Side-chain changes in a minibinder against the 2-O-methyltransferase NoeI

The target is NoeI from Alphaproteobacteria, or possibly one domain of it: MNADTMLHPKKKHRLQIAEKGGPMGAVARLSKYSERRGAVLDVGVNRGTMALHLCRLFCDMPIHLIEPIPAQCDYVRERFARFPTVEVHQMALSHETGQSDFHLADHVGSSSLFTNTGDEAAQHSGHSTAETITVETNRLDDWCAANAVDHIACMKLDTQGSEFNILTGAQDLLSRDAIDIIMLEWFAIPHYDGVPLLDEILTLMRGHGYLLYDIFPSRRLKNGQLRFGDAVFISETFRKTRLPAAQGT

The starting design is a 67-residue minibinder: MTEEEKVEEELKKLFKEYDSLIELRHIVYEELSDSGDKELFKKAMKIVNEALDEVNDKMFKLVRDND

Here is the predicted structure of the unmutated complex.
């Protein structure tokens, strides 16, 4: 099967998304080489804009949207109602399967941010907890086994600091190169208490043979210091078997 | 211009508008969240969030209706 057969109506979508650049642009470029096996995951769905890009890039695949906040789940279920391959799961991913406290943004001085749970800025505020809810948590390995997902073509992680713990809960998947493309958010300075930084994520991923495809700084402090951004990783198997060989320097 | 080309041009415009509104919201948060004028902050965030919702809704309708 060649990529053009699977992507003819999607080729225009891929080119449009690739043209905008950034981490989703990189995912769009990589999607050309996907064998389109398994599922696509969007973890931390927000307003669904990145999930919409994933739907356009992988429209023929099962797409799982993972969101712990009930009101946000309702919001994205409505928006994706006409996409028959999209399923919304009310849960968090983490290093443990069970239940956990989930801390919503502080209400003081930012009540409009709290009522808009899909707000990307509110997710990054880092001030104080306005409310705590109990959410179901799953290790990614456990959830995939329970749902017969043995391969992930693309996974997006944008979970306000849970990225390292989610990856820790994906030990089996990562060690088998079962996730081809991973797009994740990283922090260069502490935003949340106890959240691992970029160097710790790089070390964890390299331990599984996942190398950076590219890295995308996003925000800086007013003094110019790097705050956070995104990165795209690819599995060694995907790199060796699907991407064109590197040519000279 | 074909109908397909019109749709792609409109999507490009909407995605650019969305990205600009996200940047605007970041600025509102950084400048006003600690300003002491809680009502101005709430009002500004409401306006930006409503604009984001409108753009996002247009993007979903456009993709849904032409895909």

The site on NoeI is rich in basic residues, including Lys12, Lys20, Arg47, Arg56, Arg79 and Arg219. Among them lies a less polar surface formed by Gly48, Thr49, Leu52, His53, Phe80 and Phe83. The binder lays two helices across this site. All structures here are predicted, and every effect on binding is a computed judgment of the interface, not a measurement. Each mutant is made from, and compared with, the best design so far, called the baseline.

Following F60I, predicted affinity for the target decreases relative to the baseline. Phe60, on the binder's second helix, rests against target Gly48, Leu52, Arg79 and Phe80. With isoleucine there, the binder cannot be placed reliably. Both side chains are hydrophobic, but the shorter, branched one probably covers this surface less well than a flat ring.

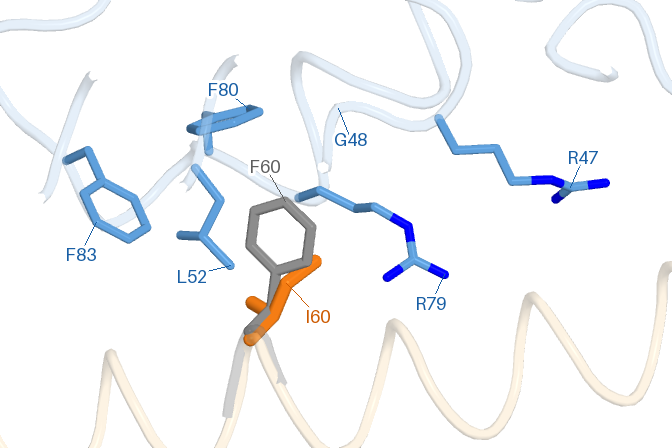
F60I, with the old side chain gray, the new one orange and target residues, including Leu52, Arg79 and Phe80, blue. In every panel, a dashed line is a polar contact in that particular model; only those that persist from model to model count as bonds in the text.

For binding to the target, D19F is predicted to be detrimental. Asp19, on the binder's first helix, forms a salt bridge with target Lys20, and the mutant has no well-defined binding position. A phenyl ring cannot pair with a positive charge, which may account for the loss.

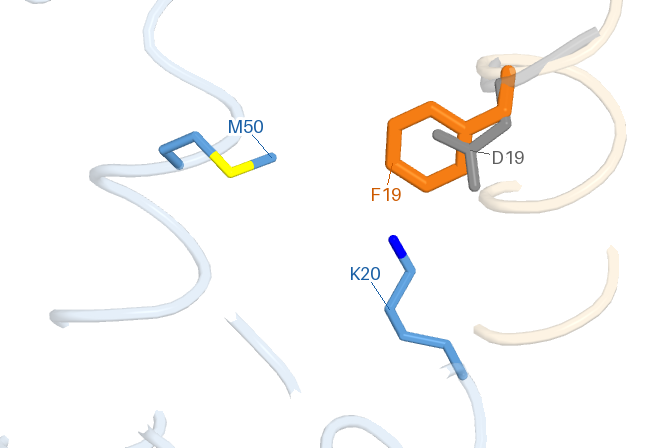
D19F beside target Lys20 and Met50.

What S33H produces in the model is essentially unaltered binding. Ser33 lies in a binder loop with no lasting target contact, and histidine only grazes target Glu120, apparently too lightly to matter. Serine stays.

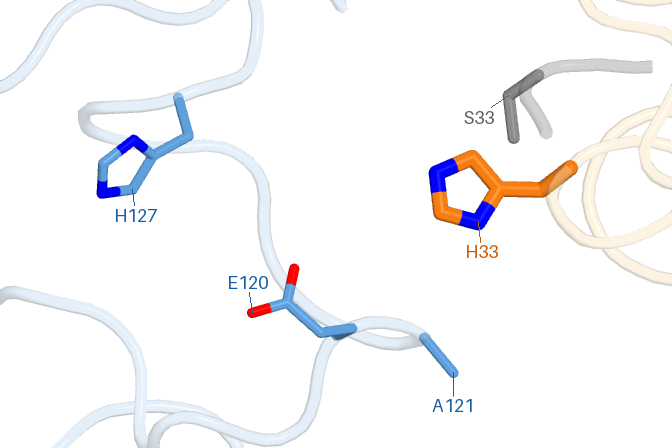
S33H with target Glu120, Ala121 and His127.

In this binder, F60E reduces predicted binding. The ring that lay on target Leu52 and Phe80 is gone, and no dependable complex emerges. Glutamate could in principle pair with target Arg79, but the cost of placing a charge against nonpolar neighbours probably outweighs any such attraction.

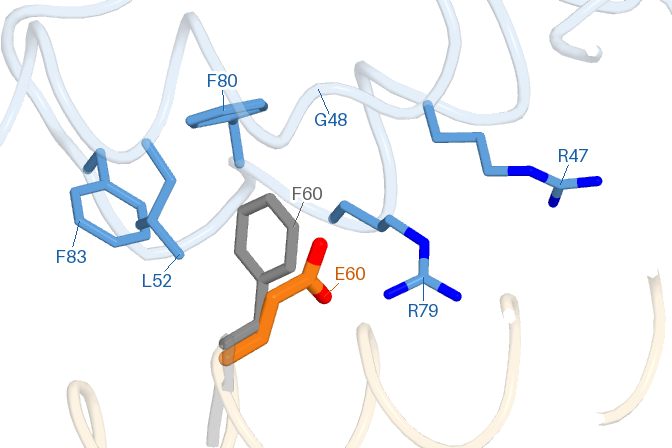
F60E among target Gly48, Leu52, Arg79 and Phe80.

Computed affinity following D34Y decreases. Asp34, in the binder's loop, has no regular partner on the target, and the mutant's placement is too uncertain to reveal one for tyrosine. The contacts do not explain this result.

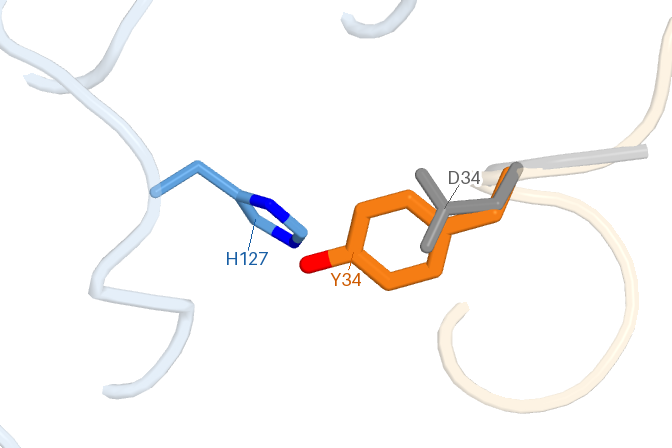
D34Y near target His127.

For predicted binding, H26W is beneficial. His26, on the binder's first helix, lies against target Arg219. Tryptophan keeps that contact and also reaches target Phe228, plausibly because its larger ring system can span both an arginine and an aromatic neighbour. The binder shifts, gaining salt bridges from its Glu4 to target Lys10 and its Glu30 to target Arg219, while its Asn56 loses a hydrogen bond to the backbone of target Arg47. This mutant replaces the starting design as the baseline.

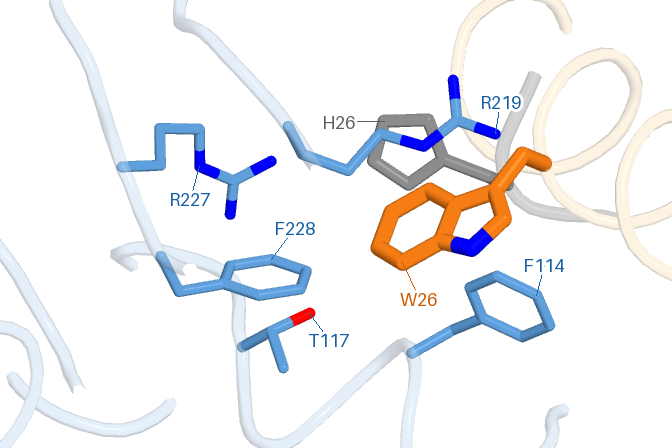
H26W with target Arg219, Arg227 and Phe228.

What F15T produces is much weaker predicted binding. Phe15, on the binder's first helix, sits against target His13, Thr49 and His53, whereas the mutant finds no convincing fit. Threonine is small and partly polar, so it probably leaves this surface uncovered, and its branching is also less suited to a helix.

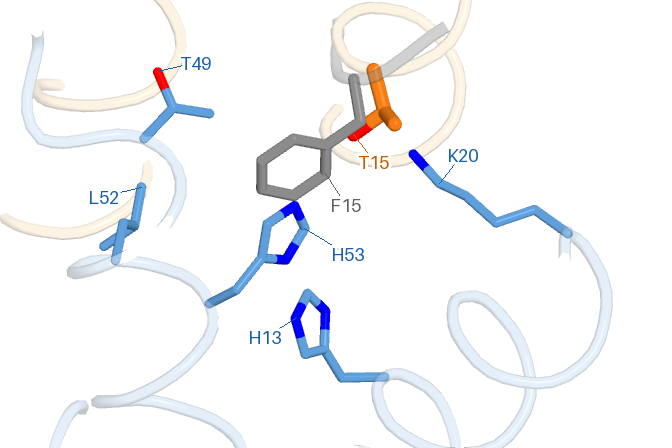
F15T among target His13, Thr49, Leu52 and His53.

In this binder, D67M boosts modelled binding. Aspartate at the binder's C-terminus makes no consistent contact, but methionine settles against target Arg82 and Phe83. Its flexible, nonpolar chain seems to extend the hydrophobic face of the second helix. The binder also moves, and its Asn56 regains the hydrogen bond to the backbone of target Arg47. The baseline now carries H26W/D67M.

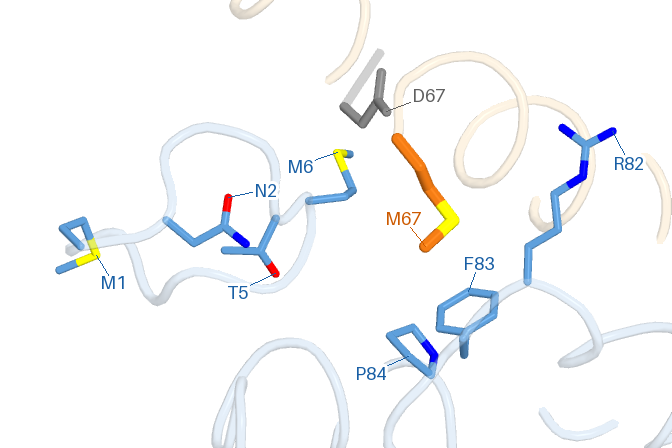
D67M with target Met6, Arg82 and Phe83.

Following E23F/D57Y, predicted affinity falls sharply. In the baseline, Glu23 on the first helix pairs with target Arg219, and Asp57 on the second with target Arg79. The mutant lacks both charges and cannot be positioned with confidence. Aromatic rings can stack on arginine, but this pair appears to be a poor substitute for the salt bridges. Neither change is tested alone, so their shares are unknown.

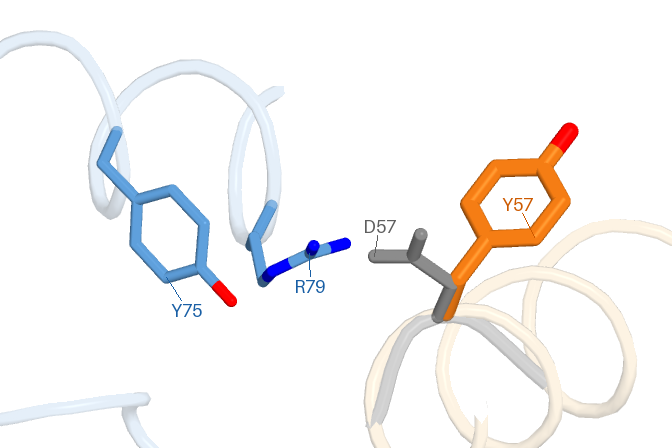
D57Y beside target Tyr75 and Arg79.

For binding to the target, L52M is computed to be neutral. Leu52 of the binder's second helix leans on target Arg47, and methionine does the same. Either nonpolar chain seems adequate, and leucine is retained.

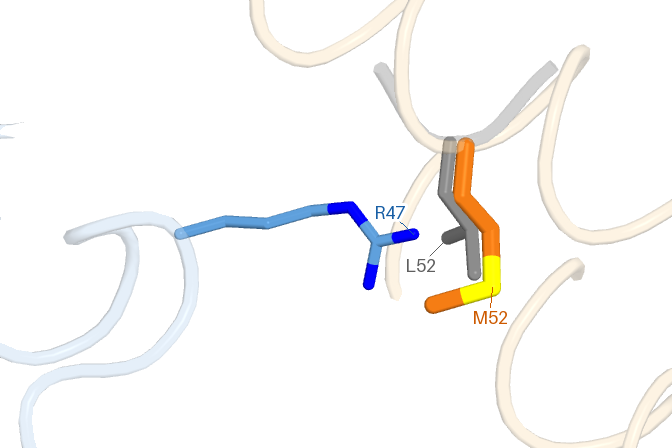
L52M beside target Arg47.

What E5D/Y29I produces is tighter predicted binding. Both changes lie on the binder's first helix. Glu5 has no stable partner, while the shorter Asp5 forms a salt bridge with target Lys12 and a hydrogen bond with target His13. Tyr29 touches target His107 and Ser125, contacts that Ile29 gives up. Elsewhere, binder Val63 meets target Met6, and binder Arg25 no longer sits close to the like charge of target Arg47. Better charge pairing is a plausible cause, although neither change can be credited separately. Both join the baseline.

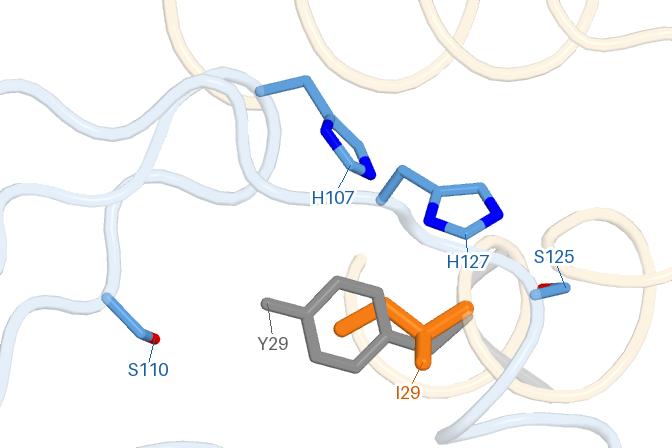
Y29I with target His107, Ser125 and His127.

In this updated binder, F60I reduces predicted binding. This time the complex can be examined: Ile60 still touches target Leu52, Arg79 and Phe80, but not Gly48 or Phe83, which the ring reaches. The binder shifts, and its Phe15 parts from target Thr49. New hydrogen bonds, including one from binder Asp57 to target Tyr75, apparently fail to make up for the lost packing.

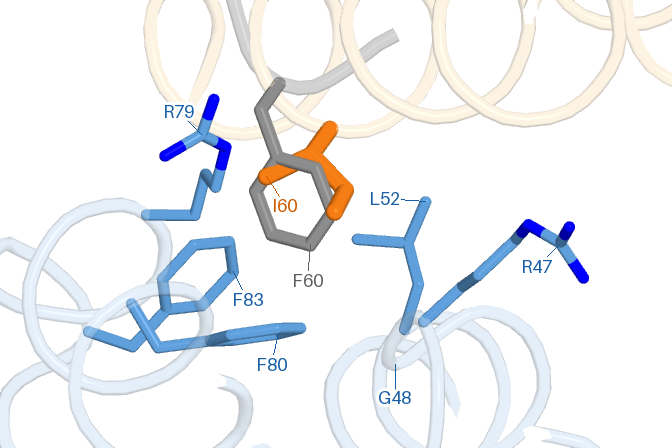
F60I among target Gly48, Leu52, Phe80 and Phe83.

Computed affinity following I27D/F60I drops steeply. Ile27, on the binder's first helix, has no persistent target contact, while Phe60 covers the surface around target Leu52 and Phe80. No trustworthy arrangement is found for the mutant. The loss exceeds that of F60I alone, suggesting that the aspartate adds a cost of its own.

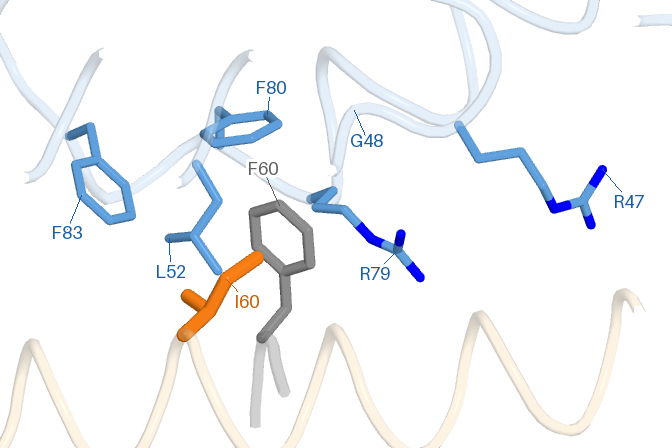
The F60I change of I27D/F60I, with target Leu52, Arg79 and Phe80.

For predicted binding, I27D alone is detrimental. Asp27 gains a salt bridge to target Arg219 that isoleucine could not make, yet binder Val7 loses its packing against target Met6, as does binder Asn56 against target Arg47. The binder's Glu23 and Glu30 already pair with Arg219, so another acid may crowd like charges together. Isoleucine may also help support the binder's own fold.

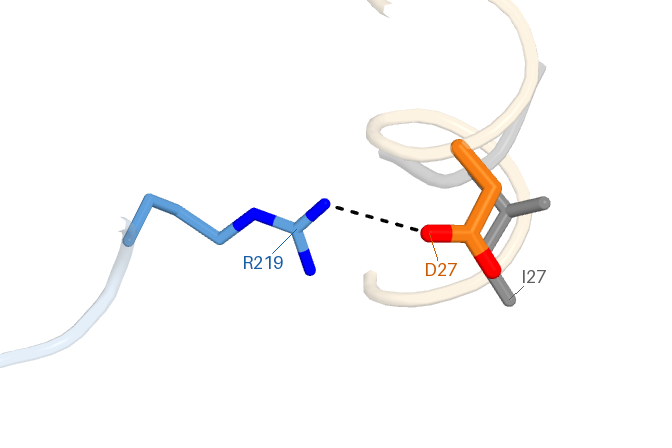
I27D beside target Arg219.

What K38N/D53N produces in the model is far weaker binding. On the binder's second helix, Lys38 only brushes target Ser125 and Gly126, and Asn38 holds no contact. Asp53 forms a salt bridge with target Arg47, which Asn53 reduces to a hydrogen bond. The binder shifts, losing the backbone hydrogen bond between its Asn49 and Arg47, and the packing of its Asn56 on that arginine. Removing the charge at position 53 is a plausible cause, but no mutant separates the two changes.

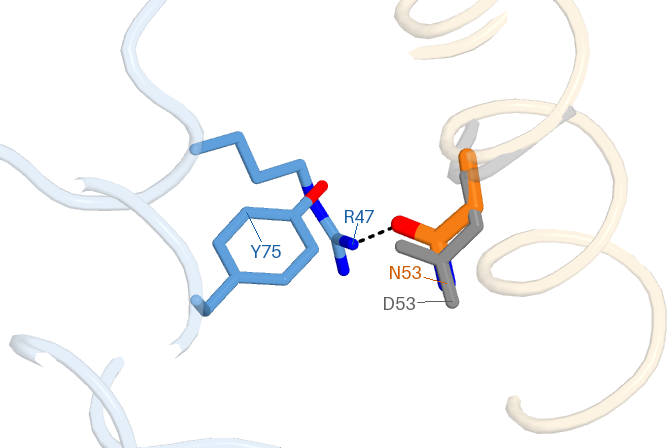
D53N with target Arg47 and Tyr75.

In this binder, V7R/F60I reduces expected binding. Val7, on the first helix, touches target Met6, whereas arginine finds no steady partner on this basic target. Ile60 keeps most of the ring's neighbours but misses target Gly48, and binder Phe15 again leaves target Thr49. Because F60I is unfavorable by itself, the effect of V7R remains uncertain. The baseline is unchanged.

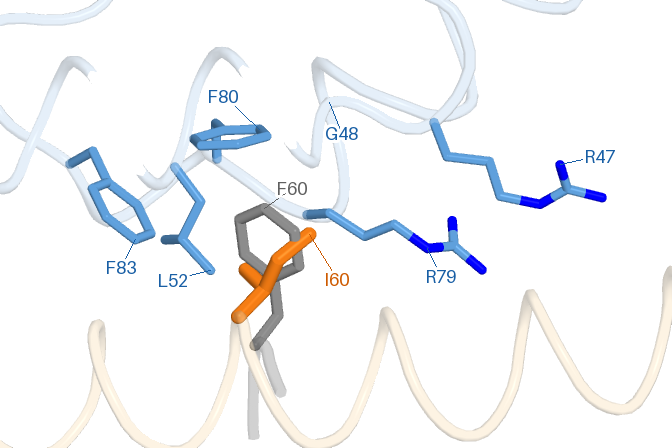
The F60I change of V7R/F60I, with target Gly48, Leu52, Phe80 and Phe83.

The best design carries E5D/H26W/Y29I/D67M. Its interface is modelled with confidence, and it is predicted to bind far better than the starting design: MTEEDKVEEELKKLFKEYDSLIELRWIVIEELSDSGDKELFKKAMKIVNEALDEVNDKMFKLVRDNM

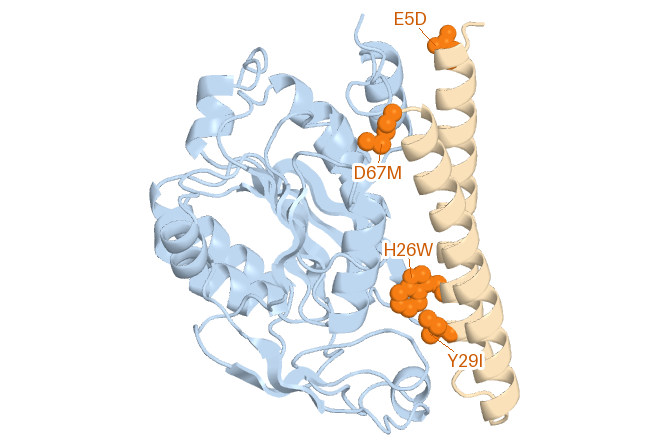
The final complex, with the target pale blue, the binder pale orange and the side chains that differ from the start as orange spheres.

Against NoeI, the predictions favor a binder with large aromatic side chains at the main packing sites: Phe15 on target Thr49, Leu52 and His53, Trp26 on target Arg219 and Phe228, and Phe60 on target Gly48, Leu52, Arg79, Phe80 and Phe83. The binder's nonpolar Val7, Val63 and Met67 extend this surface toward target Met6 and Phe83, and either leucine or methionine serves at binder position 52.

Around this packing, the predictions favor acids that meet particular basic residues. Binder Asp19 pairs with target Lys20. On the less direct evidence of double mutants, binder Asp5, Glu23, Asp53 and Asp57 suit target Lys12, Arg219, Arg47 and Arg79, respectively. The changes to avoid are those that shrink the binder's Phe15 or Phe60, put a charge at position 60, neutralize the paired acids, or place tyrosine at position 34. Even on so basic a site, an added acid is not always favored, and position 27 is better left as isoleucine than made aspartate.